Reshaping a minibinder against a bacterial short-chain dehydrogenase relative

The target is a bacterial dehydrogenase related to the short-chain alcohol dehydrogenases, or possibly one domain of it: MRRLAPSHIVNITSVAARTGSPGEYVAYAATKAALDALTVGLARELAPQRIHVNAVSPGTIDTTIHARAGEPDRPARVAQRIPMQRPGQPEEIANAVAWLVSPEASYITATILEATGGL

The starting design is an 89-residue minibinder: QREELREIREAAVEAVRLDEEAAAAAADDDDDDAPFGVVAVVKNLPPGPALERYLNALARVLGPSYREELVRRLEEILERLNRARRVPQ

Predicted complex (target, then binder):
Amino acid sequence: MRRLAPSHIVNITSVAARTGSPGEYVAYAATKAALDALTVGLARELAPQRIHVNAVSPGTIDTTIHARAGEPDRPARVAQRIPMQRPGQPEEIANAVAWLVSPEASYITATILEATGGL
Amino acid sequence: QREELREIREAAVEAVRLDEEAAAAAADDDDDDAPFGVVAVVKNLPPGPALERYLNALARVLGPSYREELVRRLEEILERLNRARRVPQ
């Protein structure tokens, strides 16, 4: 049994879970906060079975959906508020996920890893 | 090892894109589209009691539609990745 490779669940949550997204996405924020809490609880419950449960919590991510929503300049406006002065890319979130499920993260479970550019 | 991580990266990119679509739909504010925002990447976890425990926890806290939506999204991500890998022509 100790020779079986560990298992991983990585939830995609959001910085909205921490901020509440007032005036915009409050219900979305509530859902993501619940998912953060489930991540921690289930990780502790399932750890003896060598099952890791973590989350990556993105900030603002650059996708084409913002232009479709009638706010073509929103990415630039939000970038000014991000400490790194740019949104993240989906591939940057994917890199965090890939690391969390790799052997290099073997002692990591129950973490909410914020990938926010400093938000 | 390296190929498996590439598949995980591709699944994570798709999960992020699906989540952004869900967030944009939630911004419309005139619906209760409950399954939005529940996406995950799963590695090396076959069907069995642990996966059921995870899915059942989602259903108890977030509603049964979240369990079904997560299963659908996990299957959708895996299906897209399998099609991409099977088109080497």

The binder's strand pairs with the target strand running from His8 to Ile12. On one side, the binder's first helix lies across target Pro90 to Ala98 and reaches Tyr28 and Lys32. On the other, its second helix covers target Leu38 and Leu42.

All structures and binding changes here come from computation, and none has been observed experimentally. Each design is built from and compared with the best so far, called the reference. Residues belong to the binder unless marked as the target's.

1. V16N/V38F. Val16, in the first helix, nestles against target Ile61, Pro90 and Ile93, while loop residue Val38 grazes target Thr31. Compared with the reference, this design shows a predicted loss of affinity and is dropped. Phe38 reaches target Leu35, but Asn16 only skims the valine's former partners. A polar amide probably suits that hydrophobic patch poorly, though either change could contribute.

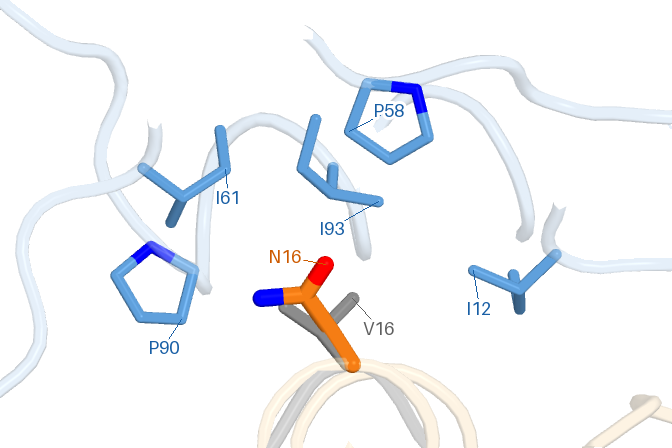
V16N is shown with the old side chain in gray, the new one in orange, and target Ile12, Pro58, Ile61, Pro90 and Ile93 in blue. Here and below, any dashes link polar atoms that lie close in one sampled model; the text follows the consensus of the predictions, so the two can differ.

2. F36I/K43L. Loop residue Phe36 rests on target Ala27 and Tyr28. Lys43, on the strand, pairs with the backbone of target His8, lies against target His8 and Val101, and hydrogen-bonds to the latter's backbone. Modelled binding comes out level with the reference, which stays. Ile36 shifts to target Thr31, and Leu43 keeps the pairing and packing without the bond to target Val101, suggesting that this bond is dispensable.

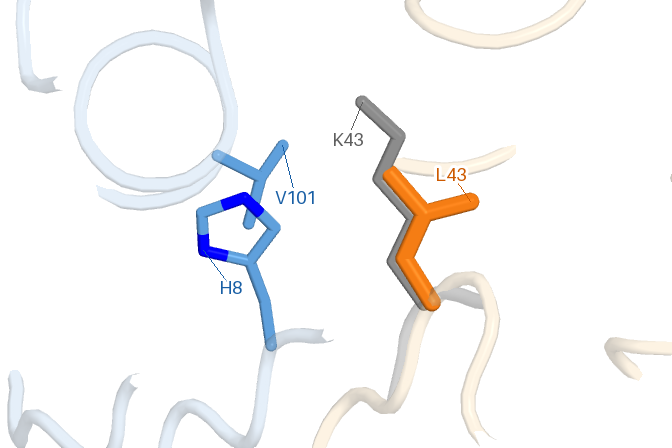
K43L is shown beside target His8 and Val101.

3. A40T/V42A. Both positions are on the strand, where Ala40 sits against target Asn11 and Val42 hardly meets target His8 and Ile9. Predicted affinity increases, and this design becomes the reference. Thr40 now hydrogen-bonds to target Asn11, while Ala42 remains peripheral. Giving the asparagine's amide a polar partner plausibly helps, but the two changes are not tested separately.

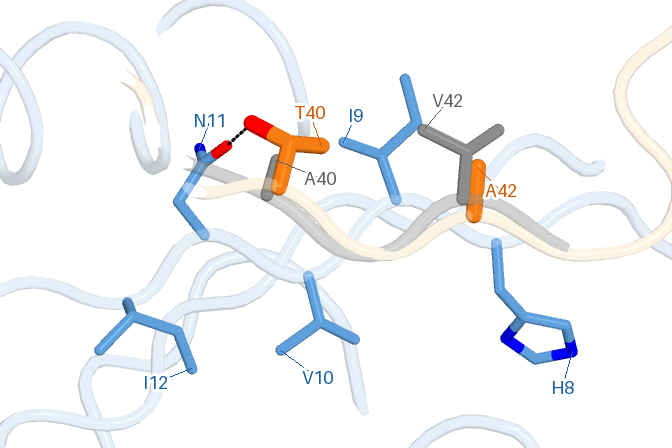
A40T/V42A appears alongside target His8 through Ile12.

4. K43Q/N44Y. Lys43 engages target His8 and Val101, and Asn44, in the following loop, hydrogen-bonds to target Ala5, Pro6 and Ser7. This binder shows a large computed loss of affinity against the reference. Gln43 keeps only the backbone pairing, and Tyr44 merely brushes target Ser7. Losing packing and hydrogen bonds together probably loosens this end of the strand.

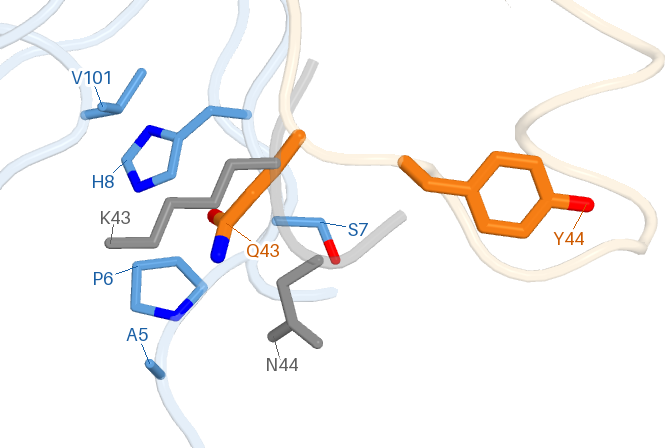
K43Q/N44Y is drawn with target Ala5 through His8 and Val101.

5. D19P/L45Y. Asp19, in the first helix, touches and hydrogen-bonds to target Tyr28 and forms a salt bridge with target Lys32. Loop residue Leu45 contacts target Ile9. The binding prediction is a large loss relative to the reference. Pro19 still touches target Tyr28 but makes neither polar interaction, and Tyr45 has only a glancing contact with target Ser7. Proline also lacks a backbone NH and may distort the helix.

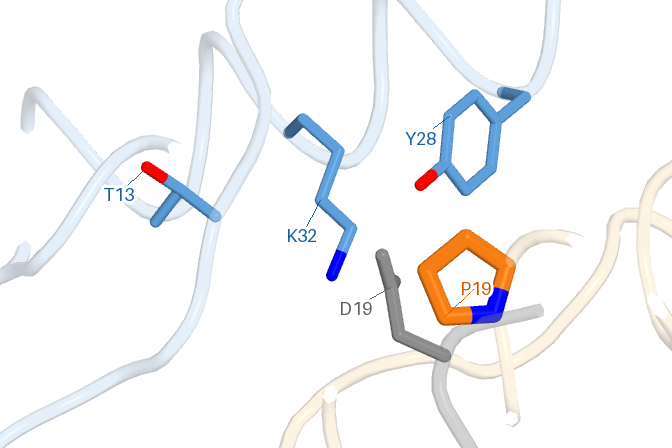
D19P is shown near target Thr13, Tyr28 and Lys32.

6. I8V/A42N. Ile8, in the first helix, covers target Ala98 and Val101, while Ala42 scarcely reaches target His8 and Ile9. Expected affinity decreases sharply. The shorter Val8 loses target Ala98, Asn42 adds no firm contact, and Leu45 leaves target Ile9. Thinner hydrophobic packing and asparagine's low preference for strands could both matter.

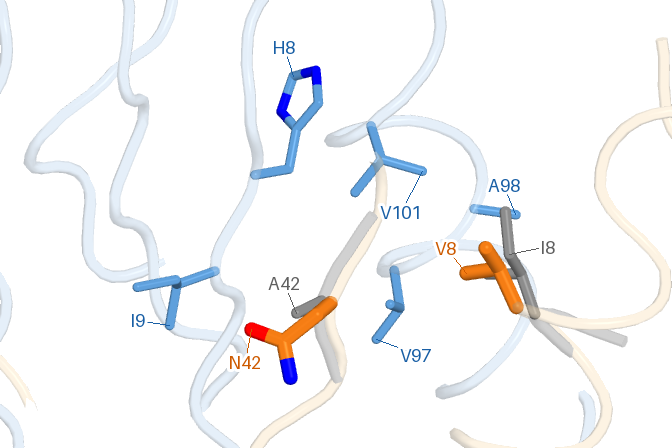
I8V/A42N appears with target His8, Ile9, Val97, Ala98 and Val101.

7. V41L/A57G. Val41 pairs with the backbone of target Val10 and leans on target Val97, and Ala57, in the second helix, meets target Leu42. Next to the reference, this design shows a large predicted loss of affinity. Leu41 keeps the valine's contacts, but Gly57 loses target Leu42 and Val61 comes off target Leu38. Glycine removes a packing methyl group and may weaken the helix, although leucine could also fit the strand less well.

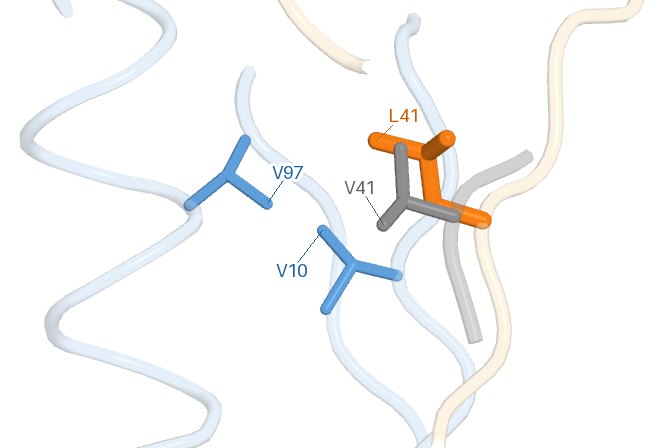
V41L is drawn beside target Val10 and Val97.

8. A42M/A57G. Ala42 lies at the fringe of target His8 and Ile9, and Ala57 rests on target Leu42. Computed binding falls far below the reference, which remains design 3. Met42 gains no firm contact despite its length, and Gly57 again loses target Leu42. Two large losses sharing A57G cast suspicion on the glycine without isolating it.

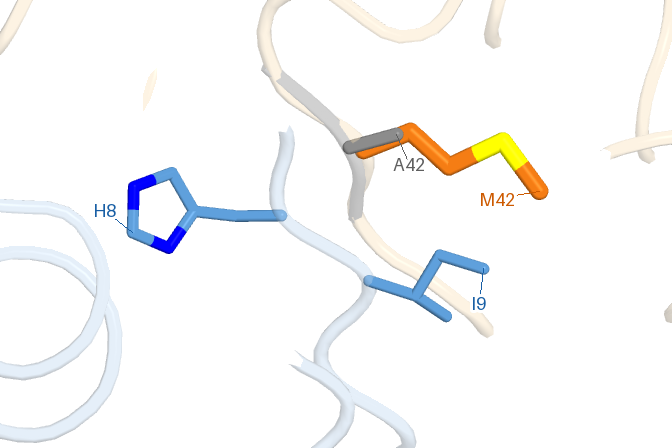
A42M is shown with target His8 and Ile9.

9. F36L/L58I. In the reference, Phe36 covers target Ala27, Tyr28 and Thr31, and Leu58, in the second helix, contacts target Leu38. Modelled affinity increases, so both changes join A40T/V42A in the new reference. Leu36 has no consistent partner on the target, and Ile58 only grazes target Leu35 and Leu38. The contacts do not explain this gain.

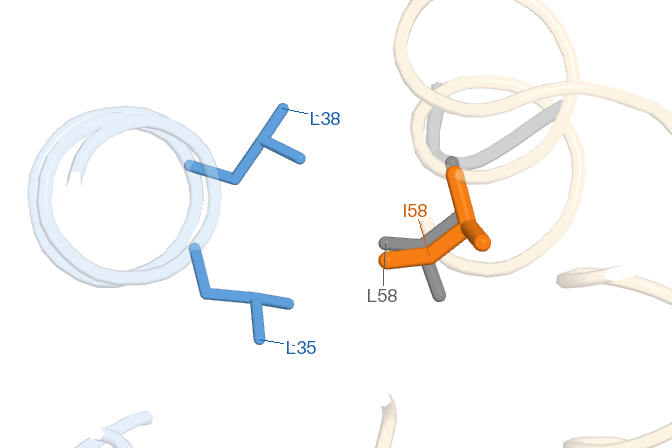
L58I appears near target Leu35 and Leu38.

10. D19E/E20F. Asp19 engages target Tyr28 and Lys32, and its helical neighbor Glu20 lies against target Thr63. The binder carrying these changes shows a predicted loss of affinity. Glu19 preserves the aspartate's interactions, Phe20 moves to target Ile61, and Arg17 gains a salt bridge to target Glu91. Extra length at 19 or an aromatic ring at 20 may fit less comfortably, but the contacts reveal no clear cause.

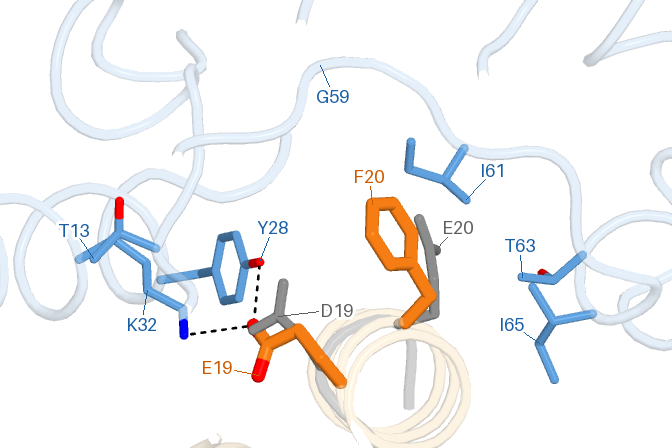
D19E/E20F is drawn among target residues including Tyr28, Lys32, Ile61 and Thr63.

11. R17K/P46A. Arg17, in the first helix, lightly touches target Thr63 and Glu91, and loop residue Pro46 skims target Ser7. The binding prediction is parity with the reference, and neither change is kept. Neither new residue holds a lasting target contact, so there was probably little to lose.

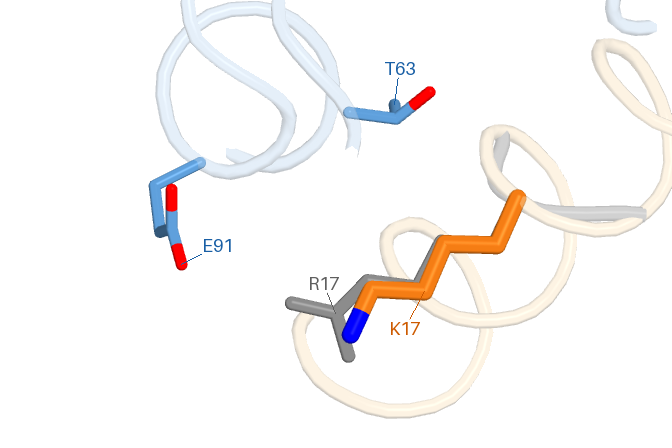
R17K is shown with target Thr63 and Glu91.

12. P46D/Y54T. Pro46 brushes target Ser7, while Tyr54, in the second helix, spans target Ile9 and Leu42 and hydrogen-bonds to target Asn11. Computed affinity decreases steeply. Asp46 stays marginal, Thr54 retains only target Leu42, and Arg53 loses its salt bridge to target Glu45. Threonine is probably too short to bridge the target's helix and strand, though the new charge at 46 may also count.

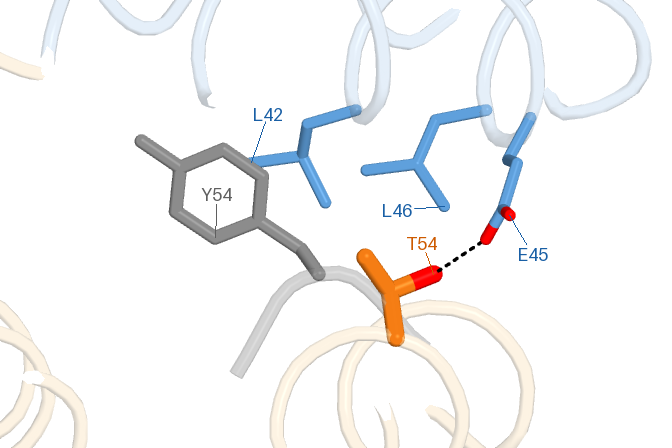
Y54T appears beside target Leu42, Glu45 and Leu46, with the old binder superimposed on the new pose.

13. I58L/L78I. Ile58 sits loosely by target Leu35 and Leu38, and Leu78, in the third helix, has no persistent target contact. Compared with the reference, this design shows a large modelled loss of affinity. Both positions keep much the same contacts, while Leu62 leaves target Leu35. That explains little, and packing within the binder may be involved.

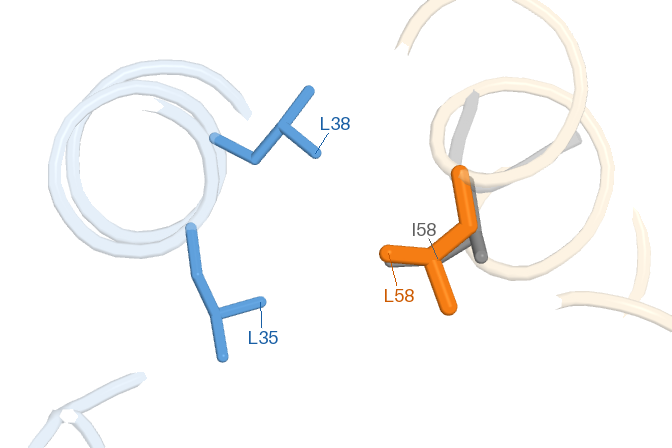
I58L is drawn with target Leu35 and Leu38.

14. A23R/P46Y. Ala23, in the first helix, touches target Tyr28, and Pro46 just reaches target Ser7. The predicted result for binding is a gain, and this design replaces design 9 as the reference. Arg23 lies along target Tyr25 and Tyr28 and hydrogen-bonds to the former. Tyr46 rests on target Leu4 and hydrogen-bonds to the backbone of target Ala5. The larger side chains extend opposite ends of the interface, and either or both could account for the gain.

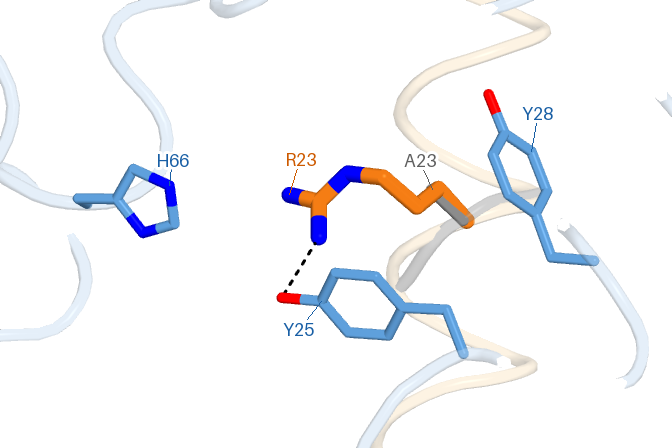
A23R is shown near target Tyr25, Tyr28 and His66.

15. V16A/E20R. Val16 occupies the patch formed by target Ile61, Pro90 and Ile93, and Glu20 contacts target Thr63. Expected affinity decreases. Ala16 reaches only target Pro90, Arg20 keeps target Thr63, and Arg23 loses its hydrogen bond to target Tyr25. As in design 1, poorer coverage of the patch is a likely cost, here confounded with a charge reversal.

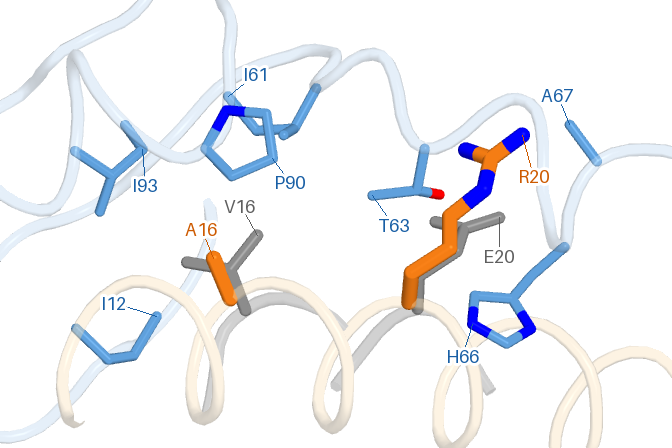
V16A/E20R appears among target residues including Ile61, Thr63, Pro90 and Ile93.

16. L36P/V87A. Leu36 now rests on target Thr31, while Val87, near the C-terminus, makes no stable target contact. This binder shows a computed loss of affinity against the reference. Pro36 only grazes target Thr31, and Ala87 stays uninvolved. Proline may constrain the loop leading into the strand, since weak contact at 36 was no obstacle in design 9.

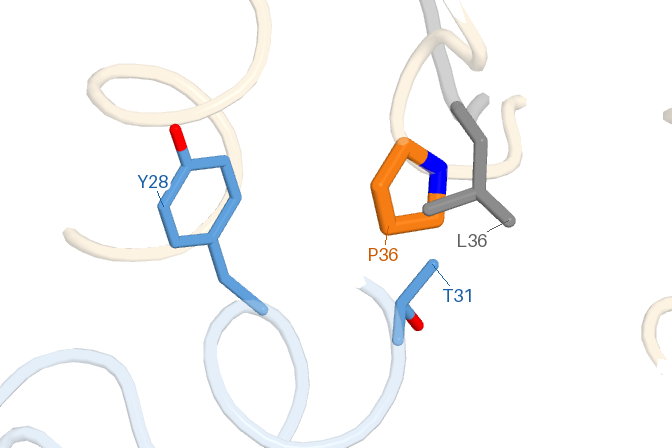
L36P is drawn beside target Tyr28 and Thr31.

The best overall is design 14, which carries A23R/F36L/A40T/V42A/P46Y/L58I and is predicted to bind far better than the start: QREELREIREAAVEAVRLDEEARAAAADDDDDDAPLGVVTVAKNLYPGPALERYLNAIARVLGPSYREELVRRLEEILERLNRARRVPQ

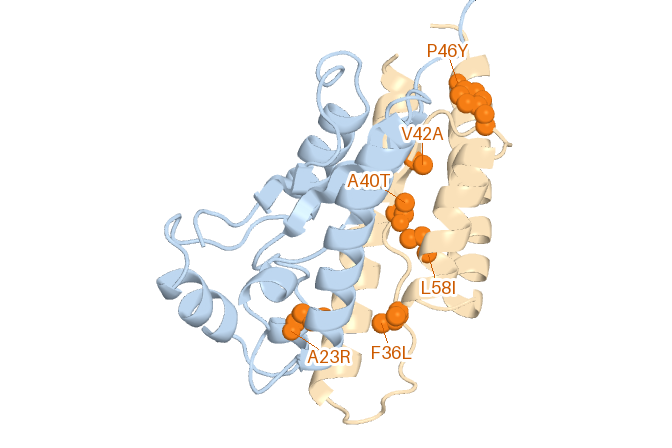
The final complex is shown with the target in pale blue, the binder in pale orange, and side chains that differ from the start as orange spheres.

The predictions favor a paired strand flanked by closely fitting helices, although every change came with a partner, so preferences at single positions are inferences. Val39, Val41 and Lys43 supply the backbone pairing. The favored strand has a small hydrogen-bonding residue at 40 facing target Asn11 and alanine at 42, followed by Asn44 securing the target's N-terminal loop.

On the first helix, the predictions favor branched hydrophobic residues at 8 and 16, an aspartate at 19 for target Tyr28 and Lys32, and keeping Glu20. On the second, they favor Arg53 opposite target Glu45, a tyrosine at 54 that reaches the target strand, and alanine at 57 against target Leu42. Leu36 with Ile58 also fares well, for unclear reasons. At the edges, long side chains that both pack and hydrogen-bond, such as Arg23 and Tyr46, are preferred. The changes to avoid are those seen in the weaker predictions, chiefly proline at 19 or 36, glycine at 57, a polar residue at 16, tyrosine at 44 or 45, and shorter side chains at 8, 16 or 54.